# Nanobody edits against heat shock protein HslJ

The target was heat shock protein HslJ from Escherichia coli.

Target sequence: MKKVAAFVALSLLMAGCVSNDKIAVTPEQLQHHRFVLESVNGKPVTSDKNPPEISFGEKMMISGSMCNRFSGEGKLSNGELTAKGLAMTRMMCANPQLNELDNTISEMLKEGAQVDLTANQLTLATAKQTLTYKLADLMN

Starting nanobody, numbered sequentially along its chain: QLQLVESGGGLVQAGGSLRLSCTASGSAVLMGWFRQGPGKEREFVAYINLNDGSTYYADSVKGRFTISRDNAKNTLYLQMNSLKSEDTAVYYCAAVPSYYDYTAVWGKGTRVTVSS

The two are predicted to dock like this:
Amino acid sequence: MKKVAAFVALSLLMAGCVSNDKIAVTPEQLQHHRFVLESVNGKPVTSDKNPPEISFGEKMMISGSMCNRFSGEGKLSNGELTAKGLAMTRMMCANPQLNELDNTISEMLKEGAQVDLTANQLTLATAKQTLTYKLADLMN
Amino acid sequence: QLQLVESGGGLVQAGGSLRLSCTASGSAVLMGWFRQGPGKEREFVAYINLNDGSTYYADSVKGRFTISRDNAKNTLYLQMNSLKSEDTAVYYCAAVPSYYDYTAVWGKGTRVTVSS
Repeated sequence: MKKVAAFVALSLLMAGCVSNDKIAVTPEQLQHHRFVLESVNGKPVTSDKNPPEISFGEKMMISGSMCNRFSGEGKLSNGELTAKGLAMTRMMCANPQLNELDNTISEMLKEGAQVDLTANQLTLATAKQTLTYKLADLMN
Repeated sequence: QLQLVESGGGLVQAGGSLRLSCTASGSAVLMGWFRQGPGKEREFVAYINLNDGSTYYADSVKGRFTISRDNAKNTLYLQMNSLKSEDTAVYYCAAVPSYYDYTAVWGKGTRVTVSS
């Protein structure tokens, strides 16, 4: 059964390559889309008139909001998104979860978040936190 | 115009305690504490809803910090226990005068340094 063993080994190599390969999200897949936050660590976010959101512009400029609007230069490398020194507005929200989410997004992007993108869903994840966004309508 | 004046910052050893004060010159519906550590963005620490007295804390300070107020003195407090080096920051008092506009009024800050 040496030919069968060699075929099984080749099959394992092919399956190994396919199963271990990750296709990293590209800037082009993120840019010019608006993503609206749906959940934090699997727990749904309560919607109001200004739900938290994130979008990406040219040169991976990040903009969005939790309680405060934030912006900064993003860097996407090997499926990891970073942004150091996000600029934020100076608001305090009545919804306490939104104030905490300002801290969360700032820390996640400083540390580096893994990015997964499906047709309708963007996920940003670190060891501590997972943010799940849904693709919104086309942005201009 | 609502004004906020913080006090009570200083140098404290790790494991120690410190109480910050913030005196407001007018009424507010929300008051809270934020901080900015060296090389970091400003972060939320805690707040109190002045309508119902409910309190909320950032995960990093839960169980160690307590926010409270003295209505007679129009003063907000932050009791900081079990202080860590990571708590080193300028602490800012913030207040929202009304629910019409959530733009907060901010104090000048008080510096807290936690030594090892």

All structures and effects on binding described here were computed predictions, not measurements.

## Around the binder's loops

Design 1 changed binder methionine 31 to leucine. Binding-wise, the variant was predicted to be about unchanged. Neither version could be placed reliably on the target, so no contacts could explain this exchange of similarly sized hydrophobic side chains. The starting nanobody remained the parent sequence, the best so far and the basis for the next edit.

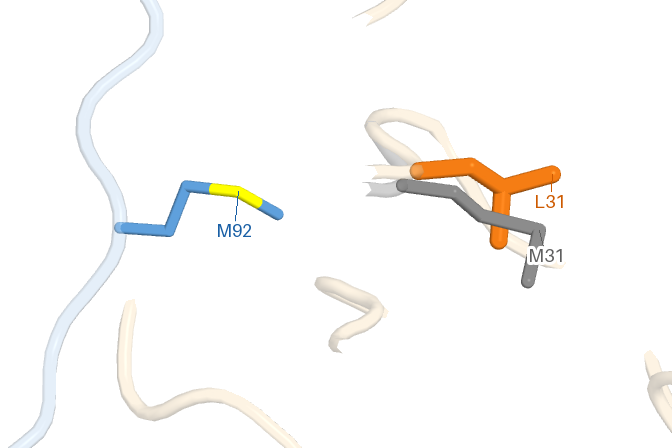
Binder methionine 31 to leucine near target Met92, with the old side chain gray, the new one orange and target residues blue. Here and below, any dashes link polar atoms that lie close in one sampled model; the description keeps to bonds found in a majority of the models.

Design 2 changed binder alanine 104 to glutamine. In terms of predicted binding, this was a step backward from the parent sequence, and it was dropped. Glutamine is longer and more polar, but with both placements uncertain, the cause was unclear.

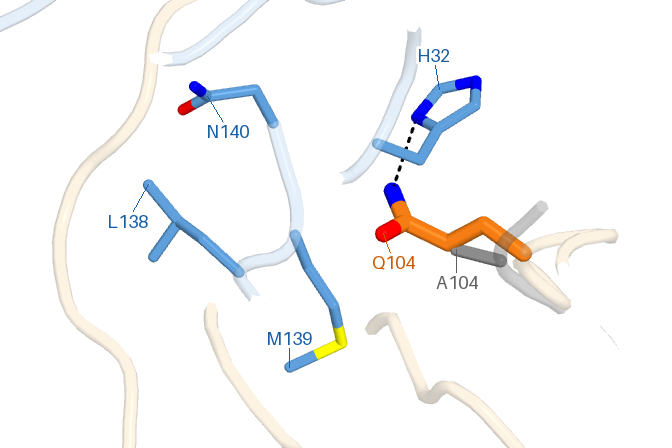
Binder alanine 104 to glutamine, with the old binder overlaid on the new pose, near target His32, Leu138, Met139 and Asn140.

Design 3 changed binder asparagine 49 to aspartate and valine 96 to isoleucine. The pair was expected to leave the complex much as it was, and was not kept. Adding a negative charge and a little hydrophobic bulk produced no dependable binding geometry to interpret.

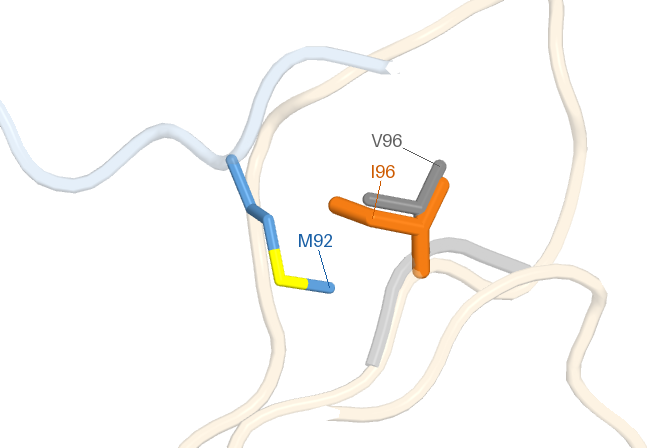
Binder valine 96 to isoleucine near target Met92.

Design 4 changed binder tyrosine 56 to methionine and valine 96 to leucine. With these edits, modelled affinity probably decreased, so the parent sequence stayed. The binder's placement remained unresolved, and neither edit could be blamed individually.

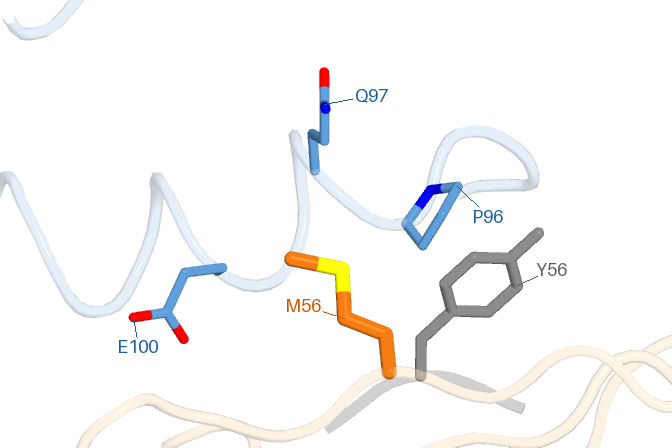
Binder tyrosine 56 to methionine near target Pro96, Gln97 and Glu100.

Design 5 changed binder valine 96 to tryptophan. Predicted binding was impaired, and the edit was discarded. The large indole ring may have been hard to accommodate, although there were no trustworthy contacts to confirm this.

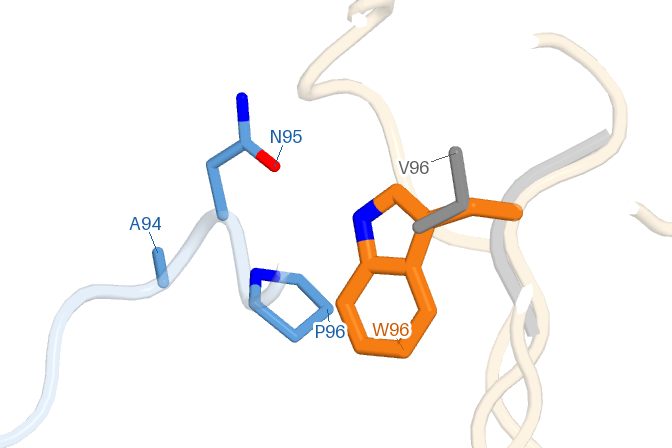
Binder valine 96 to tryptophan, with the old binder overlaid on the new pose, near target Ala94, Asn95 and Pro96.

## The target segment from Met91 to Pro96

Design 6 changed binder valine 96 to leucine and tyrosine 102 to asparagine. In terms of computed binding, this improved on the parent sequence, and both edits were carried forward.

The complex now had a defined geometry. Binder Asn102 lay against target Met91, Met92 and Cys93, and its backbone hydrogen-bonded to that of Met92. Binder Leu96 only grazed target Met92. A bond between backbones requires no particular side chain, so it did not prove a need for asparagine, and the gain belonged to the pair.

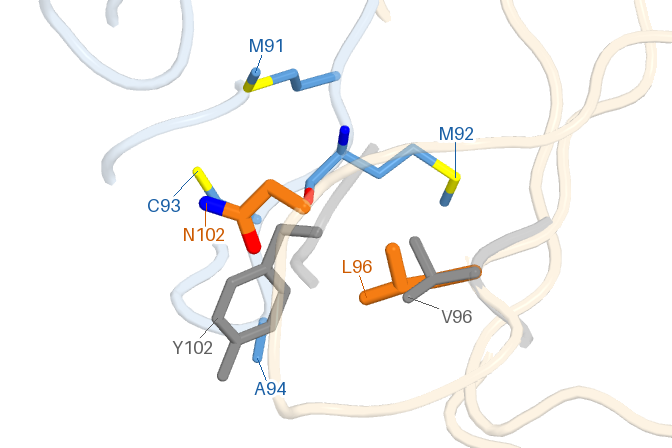
Binder valine 96 to leucine and tyrosine 102 to asparagine near target Met91 through Ala94.

Design 7 changed binder tyrosine 47 to valine. The edit was expected to strengthen the complex greatly, and it entered the parent sequence.

Tyr47 had rested on target Met92 and Pro96 and hydrogen-bonded to the backbone of target Ala94. Valine kept only the Met92 contact. Elsewhere, the backbone of binder Asp59 gained a hydrogen bond to target Glu100, while binder Glu41 left target Gly85. The smaller side chain may have let this particular binder settle differently, outweighing the local losses.

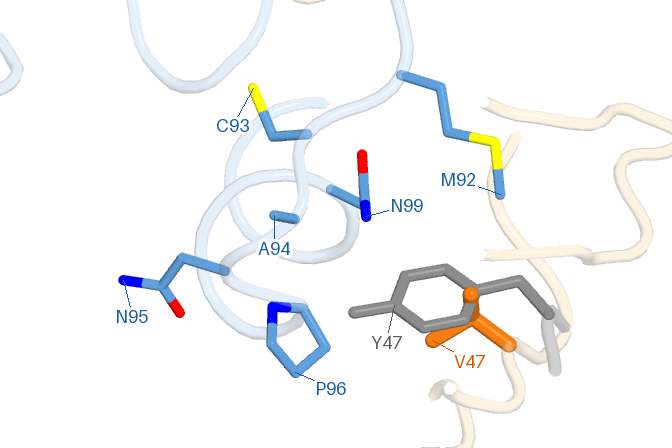
Binder tyrosine 47 to valine near target Met92, Ala94 and Pro96.

Design 8 changed binder leucine 30 to valine. With this edit, predicted affinity rose slightly, and it was retained. Leucine had contacted target Met92, whereas valine met both Met92 and Ala94. Binder Leu96 also settled against target Met92 and Cys93. Shortening one hydrophobic side chain plausibly allowed a closer fit around this nonpolar stretch of loop.

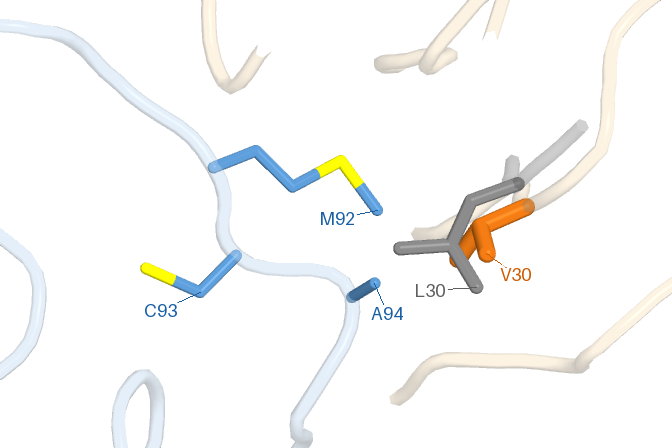
Binder leucine 30 to valine near target Met92, Cys93 and Ala94.

Design 9 changed binder valine 47 back to tyrosine and tyrosine 100 to aspartate. Binding-wise, the variant was modelled as slightly improved, and it became the parent sequence.

Tyr47 traded valine's contact with target Met92 for packing against target Ala94 and Pro96 and a hydrogen bond to the Ala94 backbone. Binder position 100 made no consistent target contact before or after. Binder Trp106 gained contact with target Arg90, and binder Val30 lost target Ala94. Since valine had been strongly favored earlier, the preference at 47 may have depended on its surroundings, or Asp100 may have offset a cost.

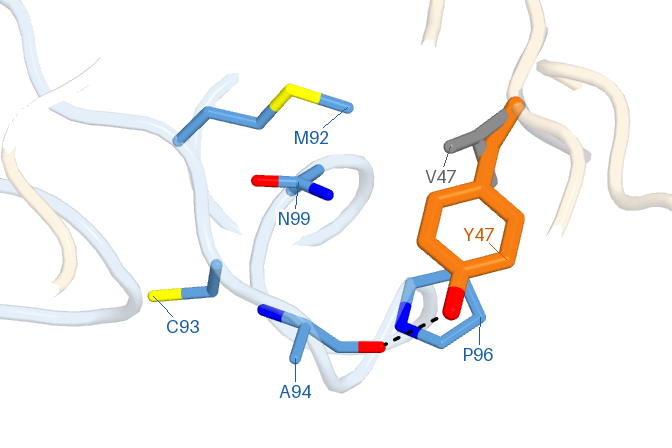
Binder valine 47 to tyrosine near target Met92, Ala94 and Pro96.

Design 10 changed binder asparagine 102 back to tyrosine. In terms of predicted binding, this was neither a gain nor a loss, so Asn102 stayed.

Tyrosine held on to target Met91 but lost Met92, Cys93 and the backbone hydrogen bond. Elsewhere, binder Phe34 met target Asn99, binder Gln36 hydrogen-bonded to target Arg90, and binder Arg42 bonded to the backbone of target Met91. Target Arg90 lost its contact with binder Trp106, but also its unfavorable closeness to the similarly positive Arg42. These changes may have roughly cancelled.

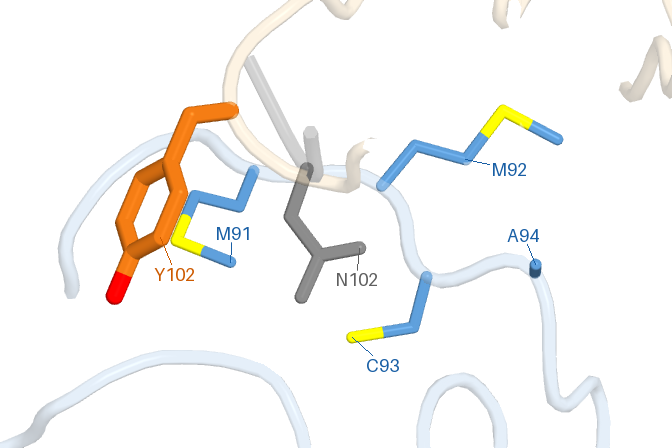
Binder asparagine 102 to tyrosine near target Met91 through Ala94.

Design 11 changed binder methionine 31 to valine and alanine 95 to tyrosine. The pair was expected to weaken the complex severely and was rejected. Both original residues had only brushed target Met92, yet the variant could no longer be placed reliably. A bulky ring at 95 or a branched side chain at 31 might have disturbed the binder's own loop packing, but their effects were not separated.

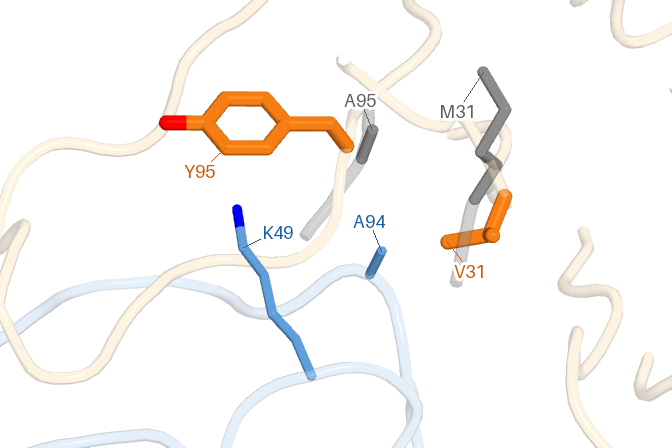
Binder methionine 31 to valine and alanine 95 to tyrosine, with the old binder overlaid on the new pose, near target Lys49 and Ala94.

Design 12 changed binder valine 30 to isoleucine and asparagine 49 to aspartate. With these edits, computed affinity stayed about level, and neither was kept.

Val30 had skimmed target Met92, while the longer isoleucine rested on target Ala94. Binder position 49 had no stable target contact in either form. The binder's own Ala94 met target Met92, but binder Tyr99 left target Ala94, binder Trp106 left target Arg90, and binder Tyr56 lost its hydrogen bond to target Glu100. Binder Lys40 also approached the like-charged target Lys110. The new packing apparently did no more than balance these costs.

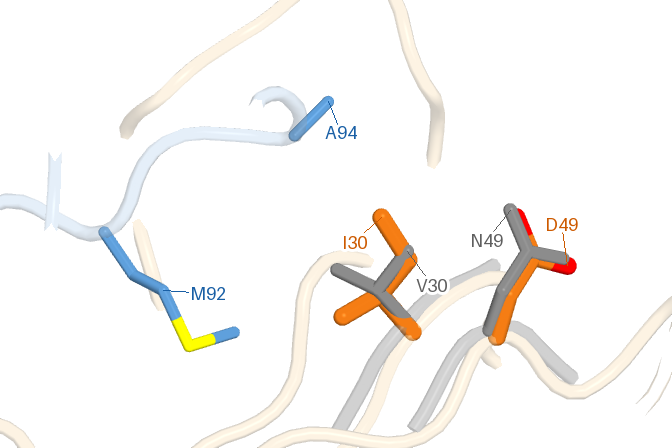
Binder valine 30 to isoleucine and asparagine 49 to aspartate near target Met92 and Ala94.

Design 13 changed binder valine 30 to leucine and leucine 96 to glycine. Predicted binding was badly impaired, and the parent sequence stood.

Val30 had lightly touched target Met92, and Leu96 had covered target Met92, Cys93 and Ala94. The variant had no dependable placement. Glycine removes the side chain and loosens the backbone, making it the likelier cause, especially as Leu30 had been only slightly less favorable than valine before. It was not tested alone, however.

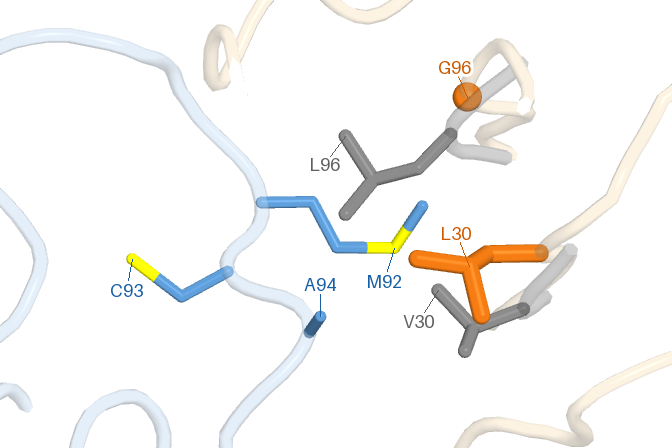
Binder valine 30 to leucine and leucine 96 to glycine near target Met92, Cys93 and Ala94.

## The target helix and its neighboring loop

Design 14 changed binder tyrosine 56 to arginine. In terms of modelled binding, it roughly matched the parent sequence and was not adopted.

Tyr56 had lain across target Pro96, Gln97 and Glu100, hydrogen-bonding to the glutamate. Arginine lost Gln97, kept Pro96 and Glu100, and formed a salt bridge with the latter. Binder Asp59 lost both its backbone hydrogen bond and its like-charge proximity to target Glu100, and binder Trp106 left target Arg90. Pairing opposite charges seemed merely to replace what was given up, perhaps because water competes for such groups.

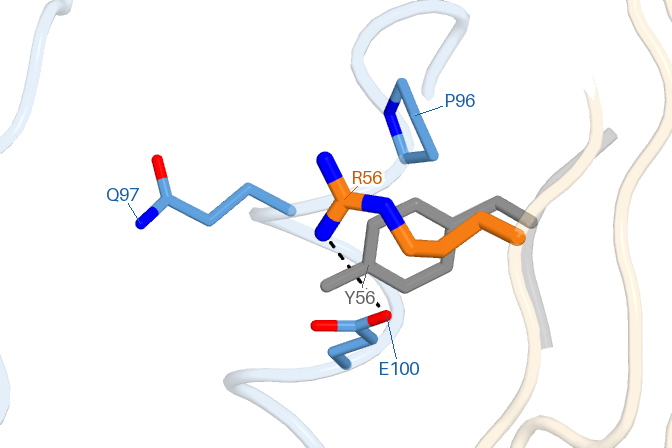
Binder tyrosine 56 to arginine near target Pro96, Gln97 and Glu100.

Design 15 changed binder leucine 96 to methionine. With this edit, predicted affinity fell sharply, so leucine stayed.

Both side chains contacted target Met92, Cys93 and Ala94, so the local partners did not explain the drop. Farther away, binder Tyr56 lost target Gln97 and Glu100, including its hydrogen bond. Binder Glu41 met target Gly85, the backbone of binder Gly39 hydrogen-bonded to target Lys110, and binder Tyr47 bonded to the backbone of target Cys93. The longer, unbranched methionine may have tilted the binder away from the helix.

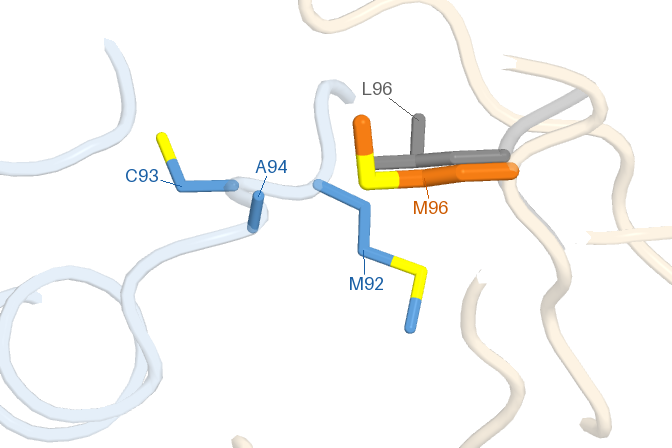
Binder leucine 96 to methionine near target Met92, Cys93 and Ala94.

## The whole interface

Design 9 was the best overall, with predicted binding far better than the start. It carried leucine 30 to valine, valine 96 to leucine, tyrosine 100 to aspartate and tyrosine 102 to asparagine.

Final sequence: QLQLVESGGGLVQAGGSLRLSCTASGSAVVMGWFRQGPGKEREFVAYINLNDGSTYYADSVKGRFTISRDNAKNTLYLQMNSLKSEDTAVYYCAALPSYDDNTAVWGKGTRVTVSS

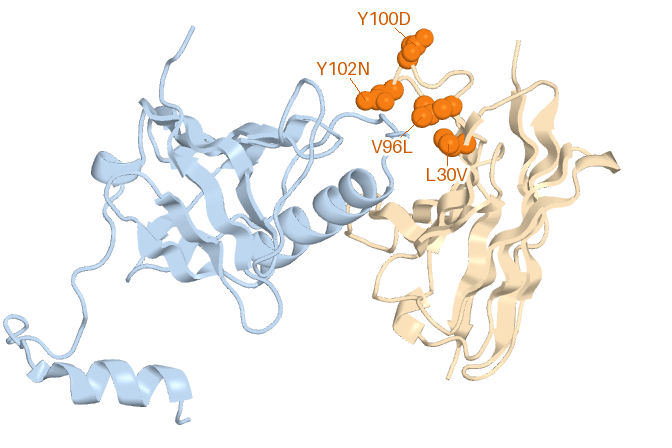
The final complex, with the target pale blue, the binder pale orange and side chains that differ from the start as orange spheres.

The predictions favored a binder that covered the target loop from Arg90 to Ala94 while holding the adjoining helix. At the loop, they favored branched, hydrophobic leucine at binder position 96 and, mildly, compact valine at 30. Binder Phe34, Tyr99 and Trp106 supplied aromatic packing, although they were never varied. Binder position 102 accepted asparagine or tyrosine, and valine and tyrosine at 47 each appeared in improved designs.

At the helix, binder position 56 suited tyrosine or arginine, both able to pack on target Pro96 and bond to target Glu100. Binder Phe44 added packing, and its backbone and that of binder Asp59 added hydrogen bonds.

The predictions argued against methionine, tryptophan and probably glycine at binder position 96, and against combining Val31 with Tyr95. Glutamine at 104 was also disfavored in the starting nanobody.